# A minibinder against a tail fiber protein

The target, a tail fiber protein or a domain of one: MKGLPRSTSRGPLARQDVVKQVVKLNKLPITVNGATGVGFGTAVLGDLPEGNILFLGAVSYVQITKATAAGVQDTFDGDYSIGSAPTADATLSGSEVDIIASTALGAATAGVSPRARGTNATQVILDNTDGSLELNLNLLIDDANISADSQSLTASGELHIVYSVLGDD

The starting binder, 67 residues long: SEEFLRRLRKALREAAKTQSPHEVLVLALQMFLDRRLAREGEGESEEEVKRLFDEMMEVYQEVIRAQ

Modelled complex:
């Protein structure tokens, strides 16, 4: 237990203050740039609480719709992830995938991907003691399916996150 | 919701025989989200969802503690 702040607790598992966060994605705009290769983009879902965050588990369903993105094919495919860092390139790794691992979208039909279930790849402790980390939805579109920058798509679904915020001191 | 919790407990007990506590928690979350999506449009209140989530976590803790 090593100095758990709530030493007057009822039992080991009852000592943890577990936080559930439900994030609904309701046609969330996401801009993808892919003029010269794999498309990539990110959308901020919200802030993470200040402190050291122990992620206990996460699950998501995400469906991508191309809407009016003329530079994206109706049969697009790609990947999504959710992380404490936005993607800045055509790969999903590290803090870009620490909440929901890189998850294949599945080939779209008429500009709408299937709902893709993602989950947490590993338990992590995130250092958000300065309060700067955000929840980021990260999206890749296969290079064969995108031919332009500034392509606006939408994301729909839900993200469920379970975590505990640990004390700073 | 009573039926969901009964099905959940059974599934988590089976999973806990071979899977880590993290993997069992992920299964619980997947079952909870699947139920939410199957009932999309039925107008569950935030309070109902929070209560069921808390009950799910109690079932999870019960199953893990029994290990």
């Amino acid at each position: 237990m090593k100095g758990l702040p709530r030493s007057t607790s009822r039992g080991p598992l009852a000592r943890q203050d577990v936080v559930k966060q439900v994030v609904k994605l309701n046609k969330l705009p996401i801009t993808v740039n892919g003029a010269t290769g794999v498309g990539f983009g990110t959308a901020v879902l919200g802030d993470l609480p200040e402190g050291n965050i122990l992620f206990l588990g996460a699950v998501s369903y995400v469906q991508i719709t191309k809407a009016t993105a003329a530079g994206v094919q109706d049969t697009f495919d790609g990947d999504y992830s959710i992380g404490s860092a936005p993607t800045a390139d055509a790969t999903l790794s590290g803090s870009e995938v620490d909440i929901i691992a890189s998850t294949a979208l599945g080939a779209a039909t008429a500009g709408v991907s299937p709902r893709a279930r993602g989950t947490n790849a590993t338990q992590v402790i995130l250092d958000n003691t300065d309060g700067s980390l955000e929840l980021n939805l990260n999206l890749l579109i296969d290079d064969a399916n995108i031919s332009a920058d500034s392509q606006s798509l939408t994301a729909s679904g839900e993200l469920h996150i379970v975590y505990s915020v640990l004390g700073d001191d | 919701s009573e039926e969901f919790l009964r099905r959940l407990r059974k599934a988590l007990r089976e999973a806990a025989k071979t899977q880590s506590p993290h993997e069992v928690l992920v299964l619980a979350l997947q079952m909870f989200l699947d139920r939410r999506l199957a009932r999309e449009g039925e107008g569950e209140s935030e309070e109902e969802v929070k209560r069921l989530f808390d009950e799910m976590m109690e079932v999870y803790q019960e199953v893990i503690r029994a290990q």

The site lies mostly on the target's strands. Target L56, V59, Y61 and V162 offer nonpolar surface, with H160, E158, R115 and R117 nearby. The binder lays helix 2 across this face, while helix 3 sits by target K20. All structures and outcomes here are computed, so each change in binding is a prediction rather than a measurement.

## Helix 2 at target Y61, helix 3 at target K20

The first candidate combines the swaps L37E and Q61E. Binder L37, on helix 2, rests against target Y61, while Q61, on helix 3, only grazes target L13. The pair is favored by the calculation and becomes the current lead. E37 keeps the tyrosine contact and adds salt bridges to target R115 and R117, whereas E61 has no lasting partner in this model. Charge pairing is the likely benefit, although the swaps are not tested separately.

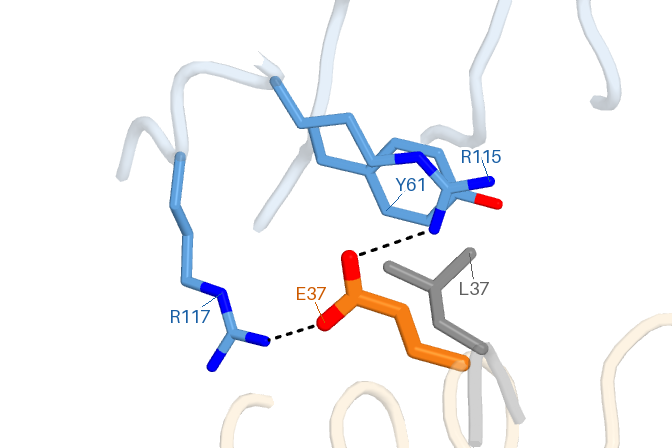
L37E beside target Y61, R115 and R117, with the old side chain in gray, the new one in orange and target residues in blue. Each close-up shows one of several predicted models, with close polar atoms joined by dashes; the discussion ignores those that don't recur across predictions.

Next come L33A and K50Q. Binder L33 lies against target V59, S60, Y61, R117 and H160; K50, on helix 3, has no regular contact. Predicted affinity is much higher, and both swaps are kept. A33 touches only target Y61, and Q50 hydrogen-bonds to the backbone of target K20. Binder Q30 also gains a hydrogen bond to target R117, and binder R36 settles against target Y61. Alanine may let its neighbors seat better, but the glutamine could contribute too.

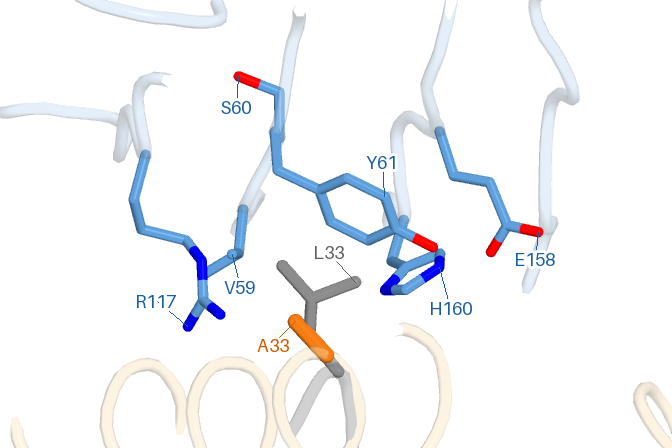
L33A among target V59, S60, Y61, R117, E158 and H160.

E37K changes the binder glutamate that touches target Y61 and pairs with R115 and R117. The calculation strongly disfavors it. No reliable binding arrangement emerges, plausibly because lysine replaces attraction to the arginines with repulsion.

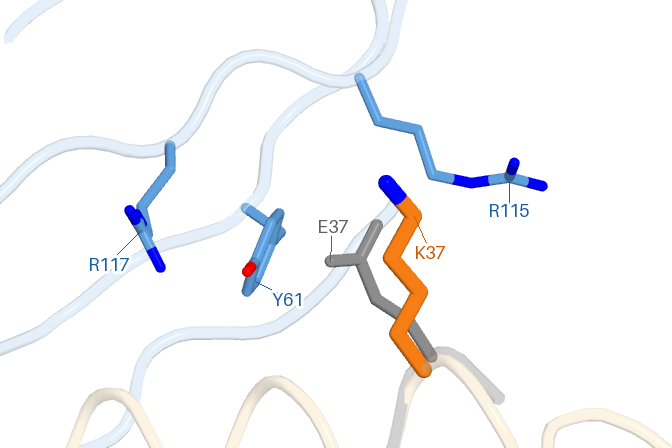
E37K near target Y61, R115 and R117.

Q50W replaces the glutamine bonded to the backbone of target K20. This swap is expected to hurt greatly, and the binder can no longer be placed with confidence. Tryptophan probably cannot reproduce the slender amide's hydrogen bond to the strand.

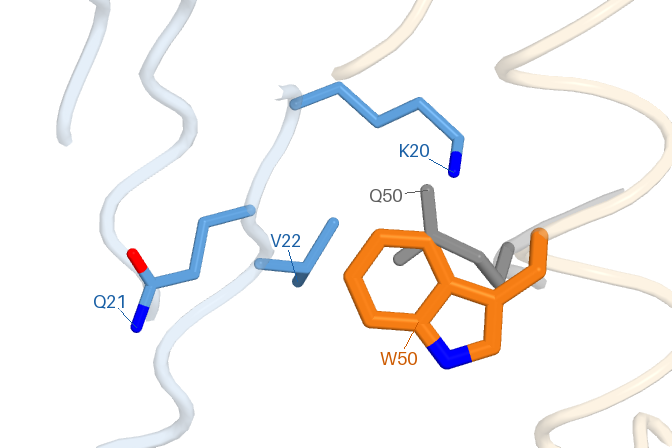
Q50W alongside target K20, Q21 and V22.

Another candidate carries R13E, A33M and E37L. Binder R13, on helix 1, has no consistent target contact; A33 and E37 touch target Y61, and E37 also pairs with the arginines. It is expected to be a much weaker binder than the current lead. E13 stays unengaged, M33 spreads over target V59, S60, Y61 and H160, and L37 touches target Y61 and R115 without salt bridges. Binder Q30 loses its hold on target R117. Both added bulk and lost charge may matter.

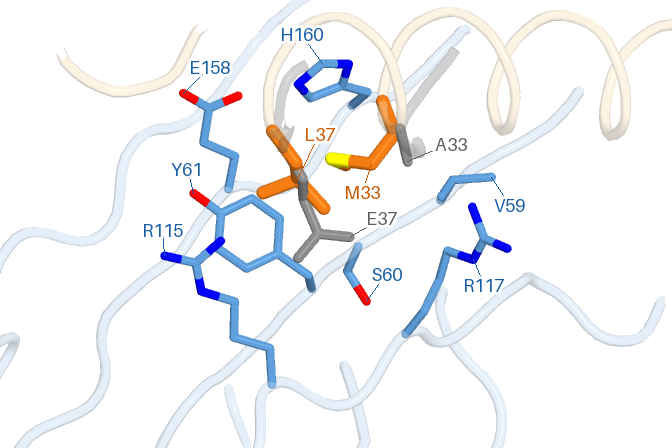
A33M and E37L with target V59, Y61, R115, R117 and H160.

## The middle of helix 2

Q30Y and D34A alter binder residues that meet target R117: Q30 hydrogen-bonds to it and also touches target V59, while D34 forms a salt bridge. Predicted affinity is far lower. The model gives no trustworthy placement from which to read contacts. Removing the arginine's polar partners is a reasonable explanation, as is the bulk of tyrosine.

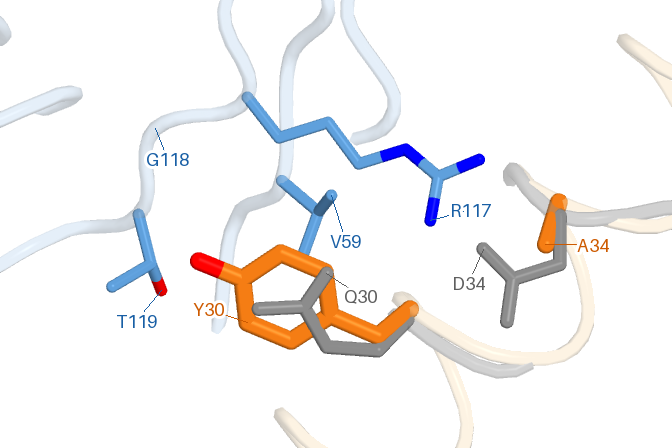
Q30Y and D34A near target V59, R117, G118 and T119.

A33L restores leucine where alanine touches target Y61, and E58D shortens a helix 3 residue with no regular partner. Together they are strongly disfavored by the calculation. L33 reaches target Y61, R117 and H160, and D58 brushes target K20, but binder Q30, R36 and F53 each lose some packing. Since Q50 is still present, this supports the idea that a small residue at 33 matters in itself, though E58D prevents a clean comparison.

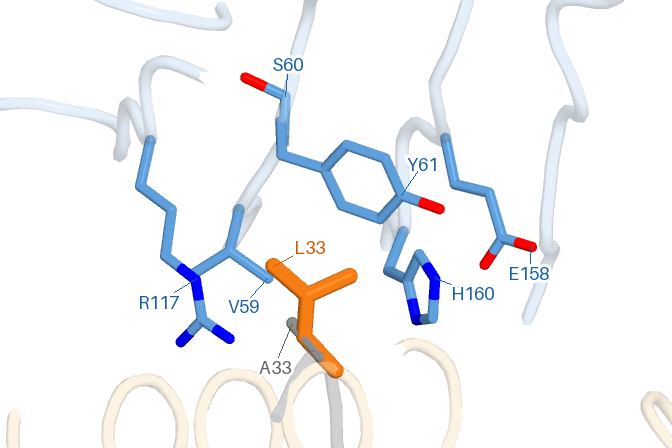
A33L among target V59, Y61, R117 and H160.

The same positions, one against target Y61 and one unengaged, now receive A33E and E58S. The pair is expected to reduce affinity sharply, and the binder's position becomes uncertain. Even with target R117 nearby, position 33 may be too enclosed for glutamate, whose charge is costly to remove from water.

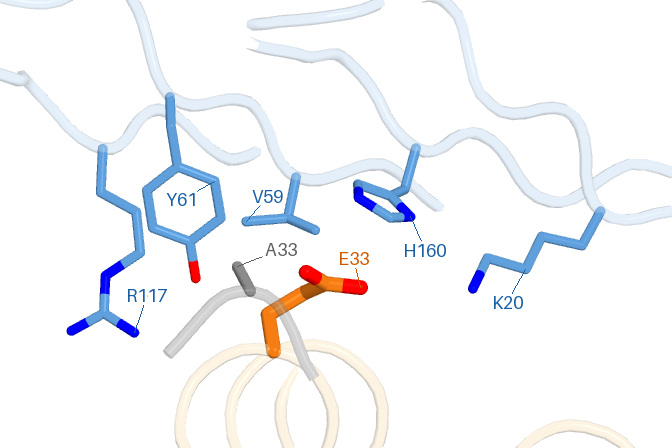
A33E with target K20, V59, Y61, R117 and H160.

## Along the target's strand backbones

H22N, A33F and Q50E arrive together. Binder H22, early in helix 2, hydrogen-bonds to target N120 and touches Q123; A33 meets target Y61, and Q50 bonds to the backbone of target K20. The result is expected to be a far weaker binder. The binder shifts: N22 bonds to the backbone of target L56, F33 contacts target Y61, E158 and H160, and E50 scarcely reaches target K20. Binder Q30 loses its hydrogen bonds to target R117. Bulk at 33 and the missing amide at 50 are both plausible causes.

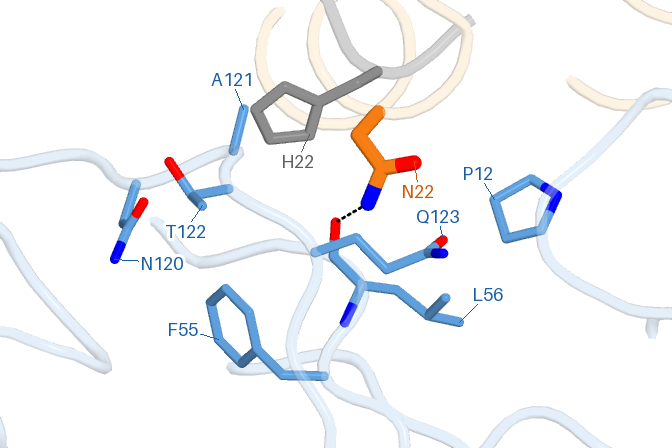
H22N near target L56, N120, A121 and Q123.

On helix 3, Q50V changes that same backbone-bonding glutamine, and F53Y adds a hydroxyl to a ring lying against target K20, Q21, V22 and H160. These swaps are expected to hurt substantially. V50 makes no sustained contact. Y53 bonds to the backbone of target I161 and touches K20, V22 and V162, while binder R36 loses packing against target Y61 and H160. The new hydrogen bond apparently does not repay the losses.

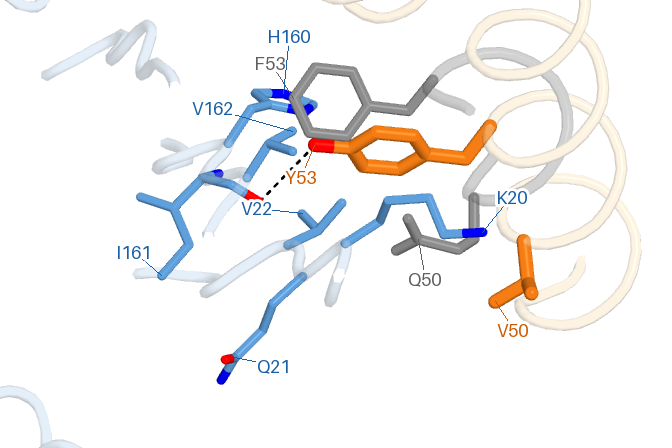
F53Y and Q50V beside target K20, V22, H160, I161 and V162.

V26Q changes a helix 2 valine that rests on target T119. It is expected to enhance affinity and joins the current lead. Q26 hydrogen-bonds to the backbone of target A58, and binder F32 gains contact with target V22. This swap stands alone, so the credit is its own. Glutamine probably supplies the reach and polar tip needed for a backbone group that valine cannot satisfy.

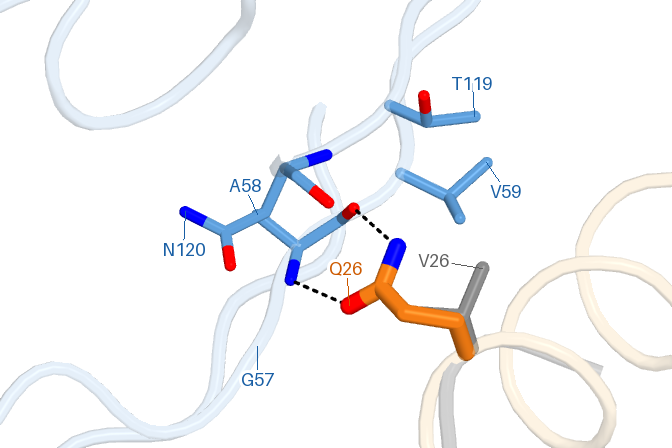
V26Q near target G57, A58, V59 and T119.

The next candidate has Q30E, M56A and E62D. Binder Q30 touches target V59 and R117, bonding to the arginine through both side chain and backbone; M56 and E62, on helix 3, lack regular contacts. Predicted affinity is higher, and all three are carried forward. E30 retains the valine contact and its own backbone's bond to target R117, while A56 and D62 remain unengaged. Binder Q50 adds a bond to the backbone of target V22. Negative charge may suit this region, but E30 shows no salt bridge, and the contacts do not clearly explain the gain.

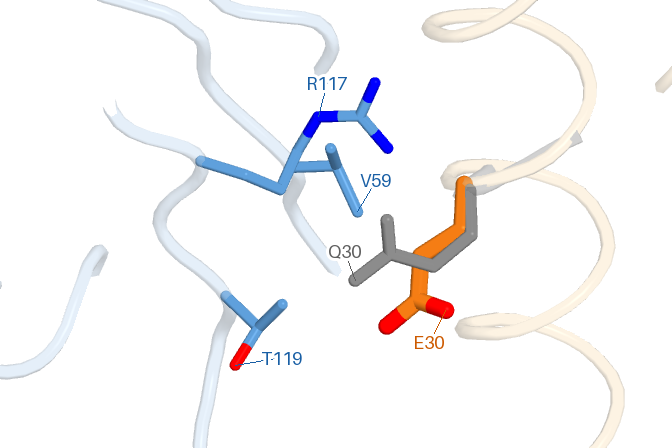
Q30E beside target V59, R117 and T119.

## The binder's loop and its flanking helices

E40I, D54P and M57Q span the loop and helix 3. Binder E40 forms a salt bridge with target R115, D54 grazes target K20, and M57 lies against target L13, K20 and V162. The calculation heavily disfavors this combination. The binder shifts, with I40 hardly reaching target R115, P54 unengaged and Q57 retaining only target K20. Lost charge pairing, reduced nonpolar contact and proline's tendency to disrupt helices could each contribute.

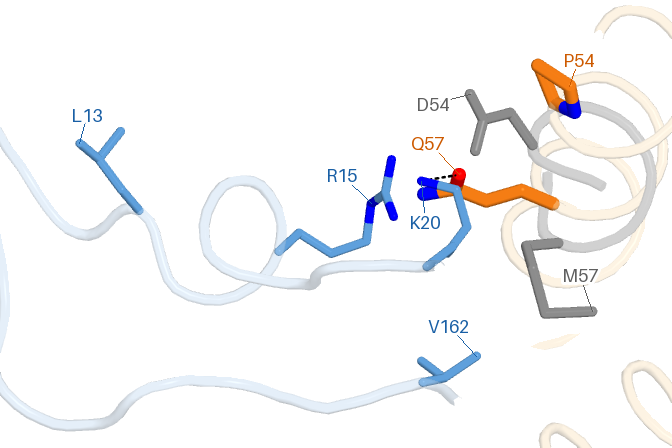
M57Q and D54P with target L13, R15, K20 and V162.

E37L and E40A replace two binder glutamates. In the current lead, E37 touches target Y61 and pairs with R117, while E40 pairs with target R115. Predicted affinity is much lower. L37 rests against target Y61 and R115, but A40 has no lasting contact and the salt bridges are gone. As with the other variants at 37, this suggests that packing cannot substitute for complementary charge.

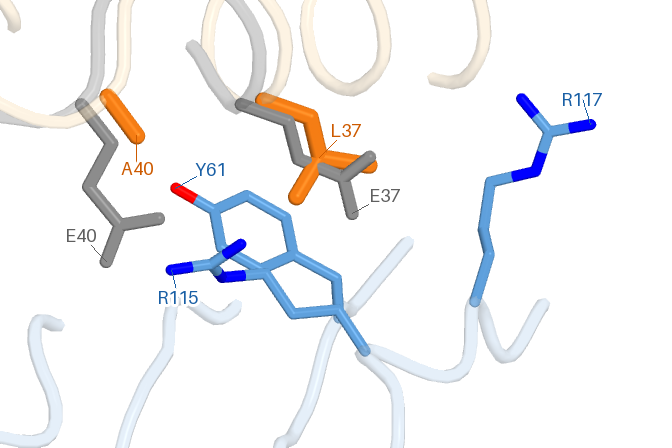
E37L and E40A near target Y61, R115 and R117.

Q50Y, M57F and E61H put rings along helix 3. Binder Q50 bonds to the backbones of target K20 and V22, and M57 touches target L13, K20 and V162. Binder E61 by now lies against target G11, L13 and A14, bonding to the backbone of A14. The swaps are expected to reduce affinity greatly. Y50 touches target V22, F57 trades target L13 for V18, and H61 merely brushes target L13. The backbone bonds from 50 and 61 disappear, which may outweigh a new salt bridge between binder D54 and target K20.

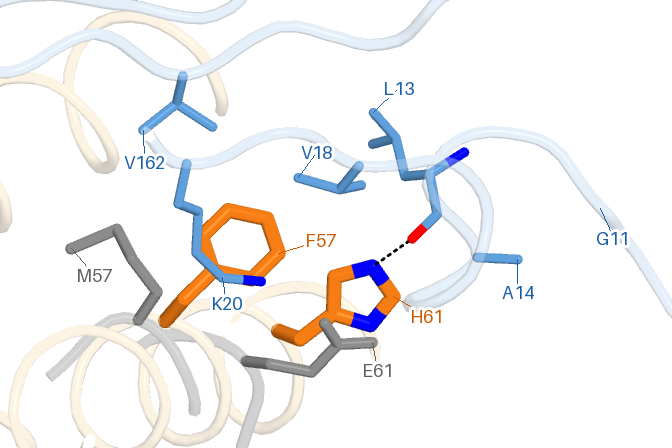
M57F and E61H among target G11, L13, A14, V18, K20 and V162.

E30M and Y60M introduce methionine on helices 2 and 3. Binder E30 contacts target V59 and bonds through its backbone to R117; Y60 lies against target P12 and L13. This candidate is expected to be a much weaker binder. M30 touches target V59 and R117 without that bond, and M60 has no consistent partner. Either the loss of polarity at 30 or the loss of the ring at 60 could be responsible.

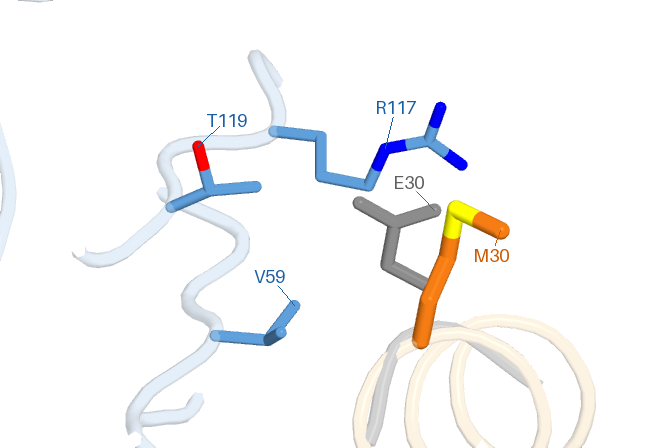
E30M beside target V59, R117 and T119.

## What this target wants

The best design overall is the candidate that added Q30E, M56A and E62D, and it also carries V26Q, L33A, L37E, K50Q and Q61E. Its predicted affinity is far higher than that of the starting binder.

Its sequence: SEEFLRRLRKALREAAKTQSPHEVLQLALEMFADRREAREGEGESEEEVQRLFDEAMEVYEDVIRAQ

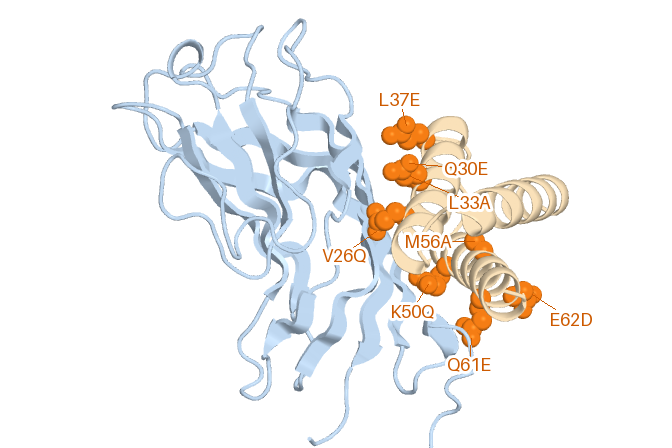
The whole final complex, with the target in pale blue, the binder in pale orange and side chains that differ from the start as orange spheres.

On binder helix 2, the predictions favor a small residue at 33 against target Y61, glutamine at 26 reaching the backbone of target A58, and glutamate or glutamine at 30. They also favor acidic side chains at 34, 37 and 40, facing target R115 and R117. Binder L25, L29 and F32 supply nonpolar packing, and R36 pairs with target E158, though these positions are never varied.

On helix 3, the favored arrangement has glutamine at 50 bonding to the backbones of target K20 and V22, with phenylalanine at 53 packed alongside. Binder M57, Y60 and E61 cover the target's short helix around L13.

The predictions argue against bulk at 33, positive or nonpolar replacements for the acids, and loss of the amide at 50; proline within helix 3 is also suspect. Only positions 26, 37 and 50 are tested by single swaps, so the other preferences are inferences from combinations.